Substitutions in an antibody against a phage valyl-tRNA synthetase modifier

The target is the valyl-tRNA synthetase modifier from Muldoonvirus.

Target sequence: MVKIVLGTILGLSLAMPATAKIYDPVMEENLKIARMFCVENSDCVNLLALELDDAYRKGKRLQGSDRPWNLNVNRQTKELTTLCDTAPNKQVCNVYRMKLLERFIEGLDGL

Starting antibody Fv, with heavy and light chains each numbered sequentially: VH: EVQLVESGGGLVQPGGSLRLSCAASGFDKDDPQSHWVRQAPGKGLEWVAYIIFDNENKDYADSVKGRFTISADTSKNTAYLQMNSLRAEDTAVYYCARPFSGLFVSFRPIFAYWGQGTLVTVSS VL: DIQMTQSPSSLSASVGDRVTITCRASQDISLYLAWYQQKPGKAPKLLIYSAYYLKSGVPSRFSGSGSGTDFTLTISSLQPEDFATYYCQQYKSSPPTFGQGTKVEIK

Computed backbone of the complex, before any changes:
């Protein structure tokens, strides 16, 4: 499902040859992480990869901002506090929550 | 191929009871969730309840709490909605719905699969 | 509960028209929004999740945009099979809630 990243524009615009692939290292990392939490379901992988992408881009937008690094991290941690309150498997959800926070920090750090 | 089939709808008087069933086929054994979503005639969609088969975690919309009970028989891959103390405002088509398979890490009620619906009419 | 408000409630359009439907959440739901299509007598069908991601098998003339509180579903060139009612739905927090629907009718 690498073609889903192209779908940010192609779900929006892009017509490409059937064999063409756009390498996006940010989205590849999102997909890699998402596969840890999905059982052979491309829609599950795509759903989680898009959530991870959102976290990364939120961090990236705050790169070089006026606000101190630790304040940005503390605010994001607070925003994620209730993510798992209704999760079917709270323990696994908390691992995913940590991955979301890590992804935000990676964006914040420009990695 | 996945399929959801509802049954048990019908005409009932106010204060009466009905039991709806949602039989599922083609889902992975690890698919943990079933939902009910209803639609009153000419109106929009309203989420009603969910159940997680494995641990029977369940919850209800405020509009039906105390009157409706969701349950499941994992061996039959079937969810049930017991509706008691029915009111006129409960009149609706009741859909069984499920999210994407494998979505066990978070509660993401994105309804990828739907049954055909079963009509419940509450009228004197 | 998070209230979802759609606009317009109904619209009339011709085949080939560009159609835009909006959805507003009462609070920030980030990208946790889905769009459904429902034809008379049928169950809803999932079109888009994560605000903009097209579900497999859905025609590319459908697109979604927005984040936070304001979201848009666009049909770039309306086809005869697209005359239906469309619903947005948030899945940020329980209970999941739907907009009241937008009916797209033949002009």
């Amino acid at each position: 499902m690498v073609k889903i990243v192209l779908g940010t524009i192609l779900g929006l615009s892009l017509a490409m040859p059937a064999t063409a692939k756009i390498y996006d290292p940010v989205m590849e990392e999102n997909l890699k992480i998402a596969r840890m939490f999905c059982v052979e379901n491309s829609d599950c992988v795509n759903l989680l990869a898009l959530e991870l992408d959102d976290a990364y881009r939120k961090g990236k937008r705050l790169q070089g901002s006026d606000r101190p690094w630790n304040l940005n991290v503390n605010r994001q941690t607070k925003e994620l506090t209730t993510l798992c309150d209704t999760a079917p498997n709270k323990q696994v959800c908390n691992v995913y929550r940590m991955k979301l926070l890590e992804r935000f920090i990676e964006g914040l750090d420009g990695l | 191929e996945v399929q959801l089939v509802e049954s048990g709808g019908g005409l009932v008087q106010p204060g009466g009871s009905l039991r709806l069933s949602c039989a599922a086929s083609g889902f992975d054994k690890d698919d943990p969730q079933s939902h009910w979503v209803r639609q009153a005639p000419g109106k929009g969609l309203e989420w009603v309840a969910y159940i997680i088969f494995d641990n029977e975690n369940k919850d209800y919309a405020d509009s039906v709490k105390g009157r409706f009970t969701i349950s499941a028989d994992t061996s039959k891959n079937t969810a049930y909605l017991q509706m008691n103390s029915l009111r006129a405002e409960d009149t609706a088509v009741y859909y069984c719905a499920r999210p994407f398979s494998g979505l066990f890490v978070s509660f993401r009620p994105i309804f990828a699969y739907w049954g055909q619906g079963t009509l419940v009419t509450v009228s004197s | 509960d998070i209230q979802m408000t759609q606009s317009p409630s109904s619209l009339s359009a011709s085949v080939g028209d560009r159609v835009t439907i909006t959805c507003r959440a009462s609070q920030d739901i980030s990208l946790y929004l889905a769009w459904y299509q429902q034809k008379p007598g049928k169950a809803p069908k999932l079109l888009i999740y994560s605000a903009y991601y097209l579900k497999s098998g859905v025609p590319s003339r459908f697109s979604g945009s927005g984040s936070g509180t304001d979201f848009t579903l666009t049909i770039s060139s309306l086809q005869p099979e697209d005359f239906a009612t469309y619903y947005c739905q948030q899945y940020k927090s329980s209970p999941p809630t739907f907009g009241q629907g937008t009916k797209v009718e033949i002009k």

Every structure and every change in binding described here is predicted, and none is measured.

Q: Heavy N57, in CDR-H2, grazes target A87, and heavy S101, in CDR-H3, has a backbone hydrogen bond with target N41. Is heavy N57→R/S101→Q a predicted improvement or a regression over its parent, the starting design?

A: Neither; it performs on par. Heavy R57 hydrogen-bonds to the backbone of target D85 and A87 and lies against T86 and K90, while heavy Q101 keeps the bond to N41. Repulsion from target K90 may cancel the gains. The parent stays.

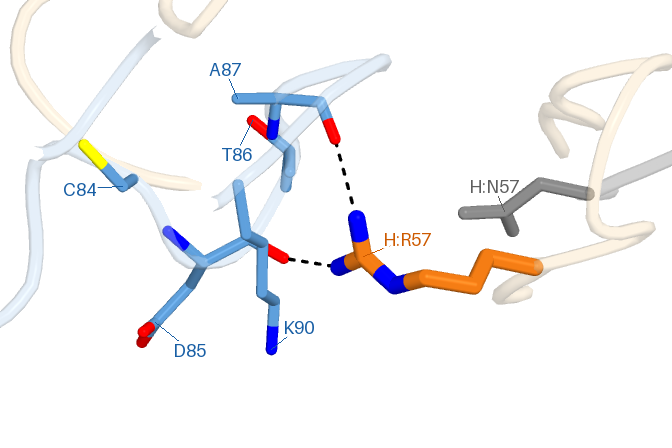
Heavy N57→R beside target D85, T86, A87 and K90, with the old side chain gray, the new one orange and target residues blue. These views use one predicted model apiece and draw its polar contacts as dashes; only those that persist from model to model count as bonds in the text.

Q: Heavy V105, in CDR-H3, nestles against target F37, L48 and V92. Is it true that heavy V105→L would leave predicted binding unaffected?

A: No, it would drop. Leucine touches target L48 and Y96 but loses F37 and V92, and heavy F104 loses its backbone hydrogen bond with target N89. This hydrophobic patch seems to need a particular shape as well as a nonpolar side chain. Valine stays.

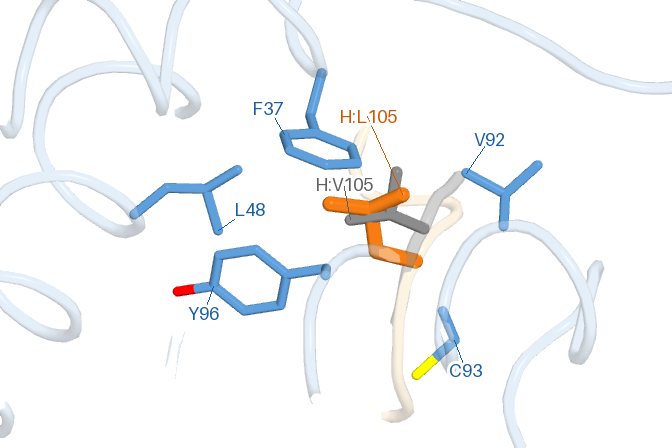
Heavy V105→L with target F37, L48, V92, C93 and Y96.

Q: Light S50, in CDR-L2, rests against target L50. Does light S50→L enhance predicted binding?

A: No, it reduces it sharply, and the variant is dropped. The complex cannot be modelled reliably, so there are no new contacts to read. Pairing two leucines sounds attractive, but there may only be room for a small side chain against this helix.

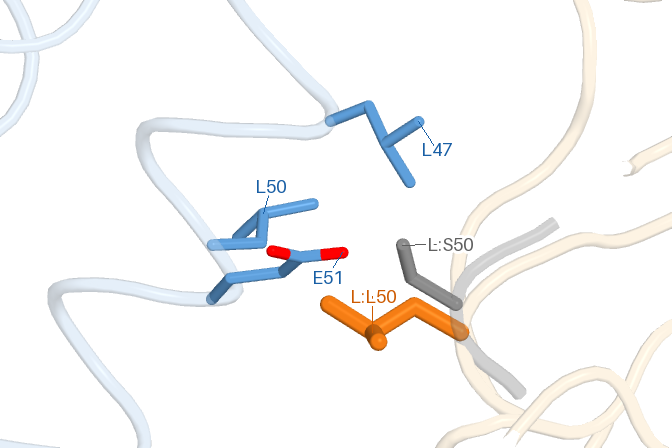
Light S50→L with target L47, L50 and E51.

Q: Heavy F53, in CDR-H2, has no lasting contact with the target, while heavy F100, in CDR-H3, leans on target D43 and L47. How should heavy F53→P/F100→P rank against the parent in predicted binding?

A: Above it, and it becomes the new parent. Heavy P53 stays off the target, and heavy P100 still meets D43 and L47. Heavy N57 gains a hydrogen bond to the backbone of target T86, and light Y49 gains one to target N46, though heavy S101 loses its bond to target N41. Proline restricts the backbone and may settle the loops favorably, but neither substitution can be credited alone.

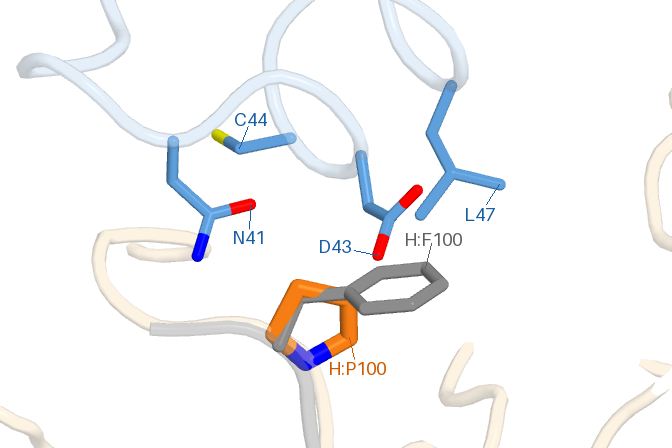
Heavy F100→P with target N41, D43, C44 and L47.

Q: Light S30, in CDR-L1, hydrogen-bonds to target D54, and light S56, in CDR-L2, makes no consistent contact. Does light S30→R/S56→E improve predicted binding, or is it a liability?

A: It improves it, and both substitutions carry forward. Light R30 forms a salt bridge with target D54, despite the positive K58 and R61 nearby. Light E56 just brushes target S42, and light L31 picks up target L50. The new charge pair is a plausible cause, although it is not tested separately.

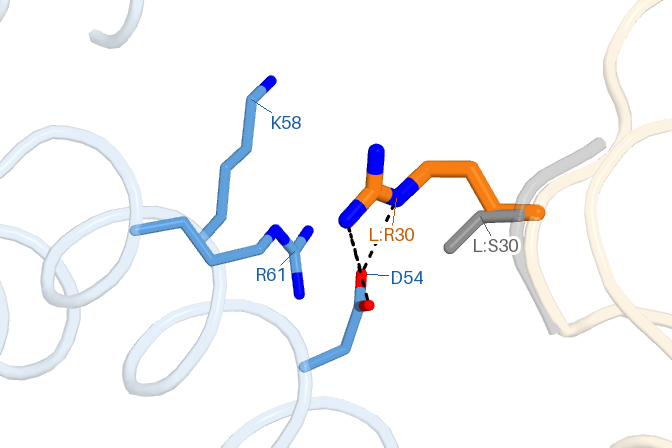
Light S30→R with target D54, K58 and R61.

Q: Heavy G102, in CDR-H3, skims target F37, C38, V39 and C44. Is predicted binding improved by heavy G102→P?

A: It appears not; little changes. Proline sits against target V39, and heavy S101 recovers its backbone hydrogen bond with target N41. The loop seems to tolerate a compact ring here without profiting from it, and the parent keeps glycine.

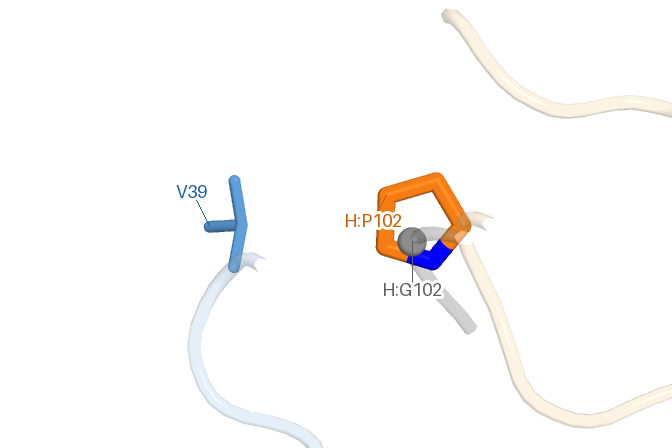
Heavy G102→P with target V39.

Q: Heavy G102 has only those glancing contacts, while heavy R108, in the same loop, forms a salt bridge with target E51. Is heavy G102→Y/R108→T a predicted improvement or a regression?

A: A regression, so the parent stands. Tyrosine reaches target N41, D43, C44 and L47, but threonine hardly meets L47 or E51. The antibody shifts, pulling heavy Q33 and I52 off target P88. The lost salt bridge, the bulky ring or both could be responsible.

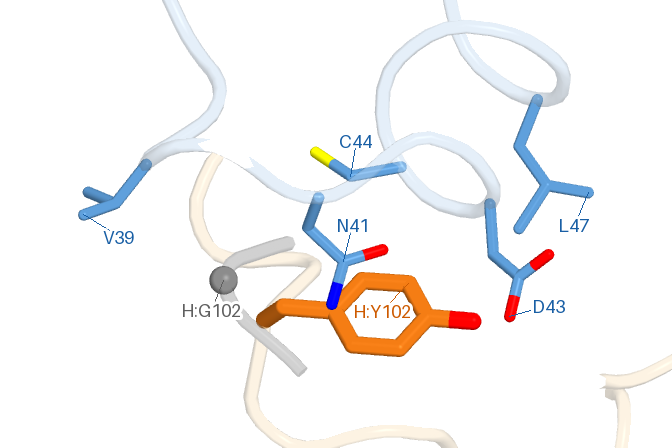
Heavy G102→Y with target V39, N41, D43, C44 and L47.

Q: In the current parent, heavy V105 contacts target F37, L48, V92, C93 and Y96. Light Y32, in CDR-L1, lies against target E51 and hydrogen-bonds to it. Would heavy V105→D with light Y32→T leave predicted binding unaffected?

A: No, it would fall steeply. Neither new residue holds a contact, the antibody moves, and the backbone bond from heavy F104 to target N89 disappears. A carboxylate is costly to bury among hydrophobic residues, and threonine is probably too short to replace tyrosine. Both are discarded, with their shares of the loss unknown.

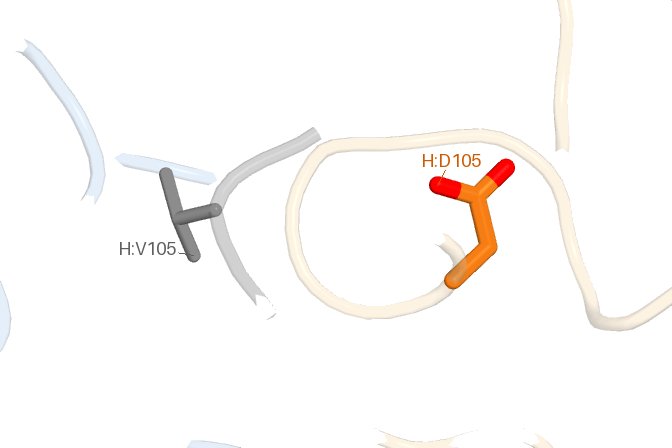
Heavy V105→D, with the old binder laid onto the new pose and no target residue near enough to draw.

Q: Heavy V105 fills that same hydrophobic patch, and light Y52, in CDR-L2, now only grazes target L50. Does heavy V105→S with light Y52→I enhance predicted binding?

A: No, it reduces it greatly, and neither is kept. Serine leaves the patch and merely brushes target P88, which heavy P32 and Q33 no longer contact. Light I52 finds no stable partner. Losing valine's nonpolar surface is the likelier cause, since even leucine does worse there, but the isoleucine may contribute.

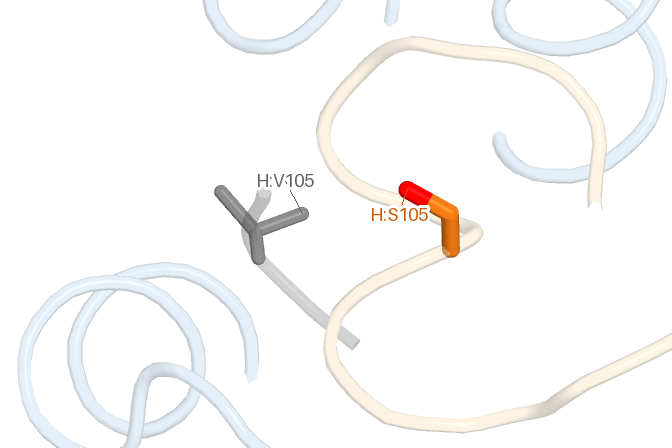
Heavy V105→S, with the old binder laid onto the new pose and no target residue near enough to draw.

Q: Light Y52 has just that faint contact with target L50. How should light Y52→D rank against the parent in predicted binding?

A: Above it, making this variant the new parent. Aspartate has no persistent contact with the target, so the contacts do not explain the gain. The result does suggest that the aromatic ring is dispensable here.

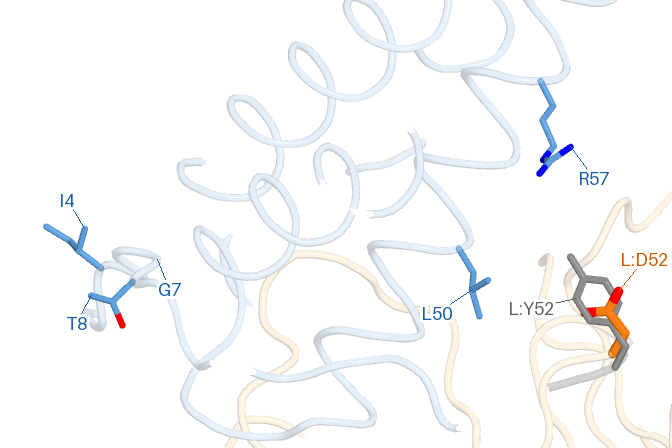
Light Y52→D with target I4, G7, T8, L50 and R57.

Q: Heavy Y50, in CDR-H2, lightly touches target T86, and heavy S106, in CDR-H3, skims target A87 and P88. Does heavy Y50→K/S106→K improve predicted binding, or is it a liability?

A: It's a serious liability, and the parent is retained. Heavy K50 still only grazes T86, while heavy K106 reaches target L83. Heavy F104 gains contact with target V92 but loses its bond to N89, and heavy V105 slips off V92. Neither lysine finds a salt bridge, and one or both may unsettle CDR-H3.

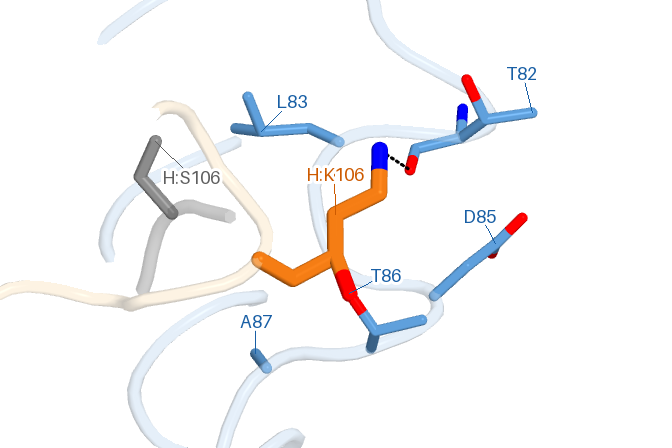
Heavy S106→K, with the old binder laid onto the new pose, beside target T82, L83, D85, T86 and A87.

Q: Heavy F104, in CDR-H3, makes a backbone-to-backbone hydrogen bond with target N89. Is predicted binding improved by heavy F104→Y?

A: It appears not; it stays about level. Tyrosine keeps the bond and adds contact with target V39. A bond between backbones need not depend on an extra side-chain hydroxyl, which may be why the swap is tolerated. Phenylalanine remains.

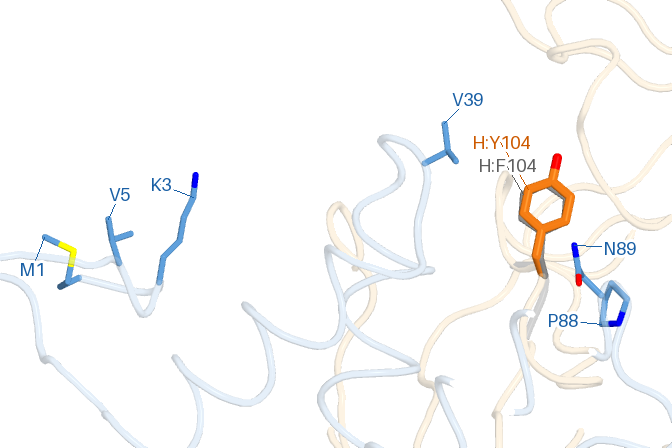
Heavy F104→Y with target M1, K3, V5, V39, P88 and N89.

Q: Light L31, in CDR-L1, lies across target L50 and D54. Is light L31→S a predicted improvement or a regression?

A: A large regression, so leucine stays. Serine maintains neither contact. With only this residue changed, the likely lesson is that the helix needs a sizeable nonpolar side chain covering it here.

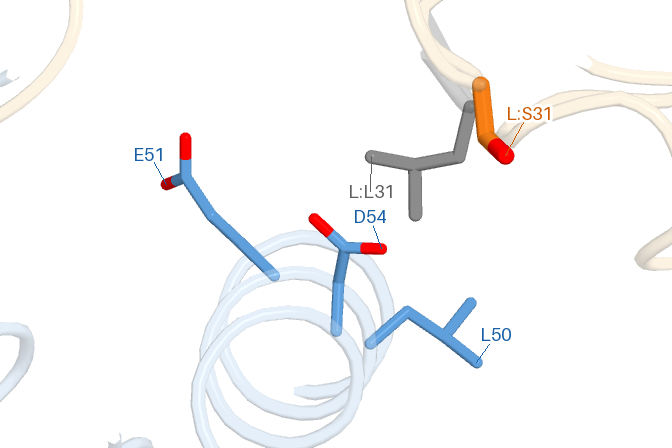
Light L31→S with target L50, E51 and D54.

Q: Heavy G102 skims target F37, C38, V39 and C44, and light L31 covers target L50 and D54. Would heavy G102→L with light L31→E leave predicted binding unaffected?

A: No, it would drop a long way, and the parent holds. Heavy L102 meets target C44, but the antibody shifts and heavy L103 loses target C44 and L48. Light E31 gives up leucine's packing and puts a negative charge beside target D54. Given the serine result, that could account for much of the loss, though crowding at heavy 102 may add to it.

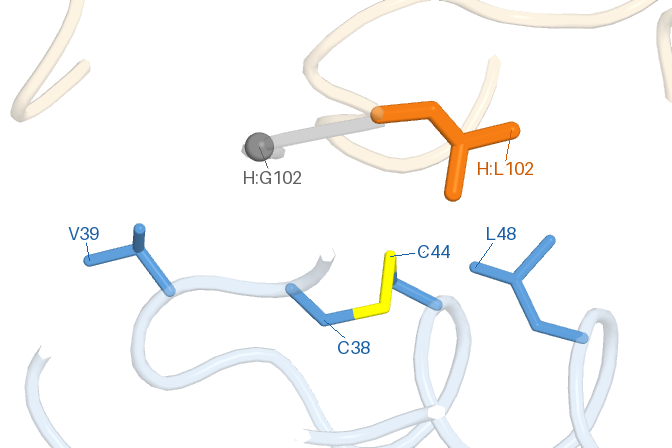
Heavy G102→L with target C38, V39, C44 and L48.

The best design carries heavy F53→P/F100→P and light S30→R/Y52→D/S56→E. Its interface is modelled with confidence, and it is predicted to bind far better than the starting antibody.

Final sequence: VH: EVQLVESGGGLVQPGGSLRLSCAASGFDKDDPQSHWVRQAPGKGLEWVAYIIPDNENKDYADSVKGRFTISADTSKNTAYLQMNSLRAEDTAVYYCARPPSGLFVSFRPIFAYWGQGTLVTVSS VL: DIQMTQSPSSLSASVGDRVTITCRASQDIRLYLAWYQQKPGKAPKLLIYSADYLKEGVPSRFSGSGSGTDFTLTISSLQPEDFATYYCQQYKSSPPTFGQGTKVEIK

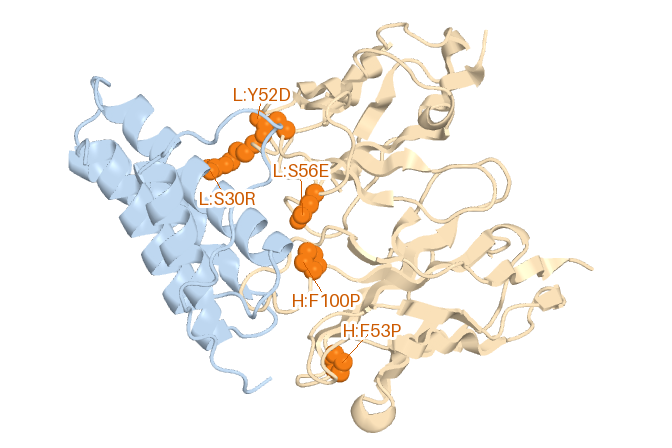
The final complex, with the target pale blue, the binder pale orange and side chains that differ from the start as orange spheres.

For this target, the predictions favor a CDR-H3 that places valine at heavy 105 in the patch around target F37, L48 and V92, with phenylalanine or tyrosine at heavy 104 keeping the backbone bond to target N89. Heavy P100, L103 and I110 cover the neighboring helix at target C44, L47 and L48, while heavy P32, Q33 and I52 gather around target P88.

Along that helix, they favor leucine at light 31 and a small serine at light 50, both against target L50. The target's acids take positive or hydrogen-bonding partners: light K55 and Y49 for D43, heavy R108 and light Y32 for E51, and light R30 for D54. Aspartate is preferred at light 52, for reasons that remain unclear.

The predictions argue against bulk at light 50, a small polar or acidic residue at light 31, and any tested replacement of heavy V105. From paired substitutions only, they also caution against large side chains at heavy 102, lysines at heavy 50 and 106, and removing the partners of target E51.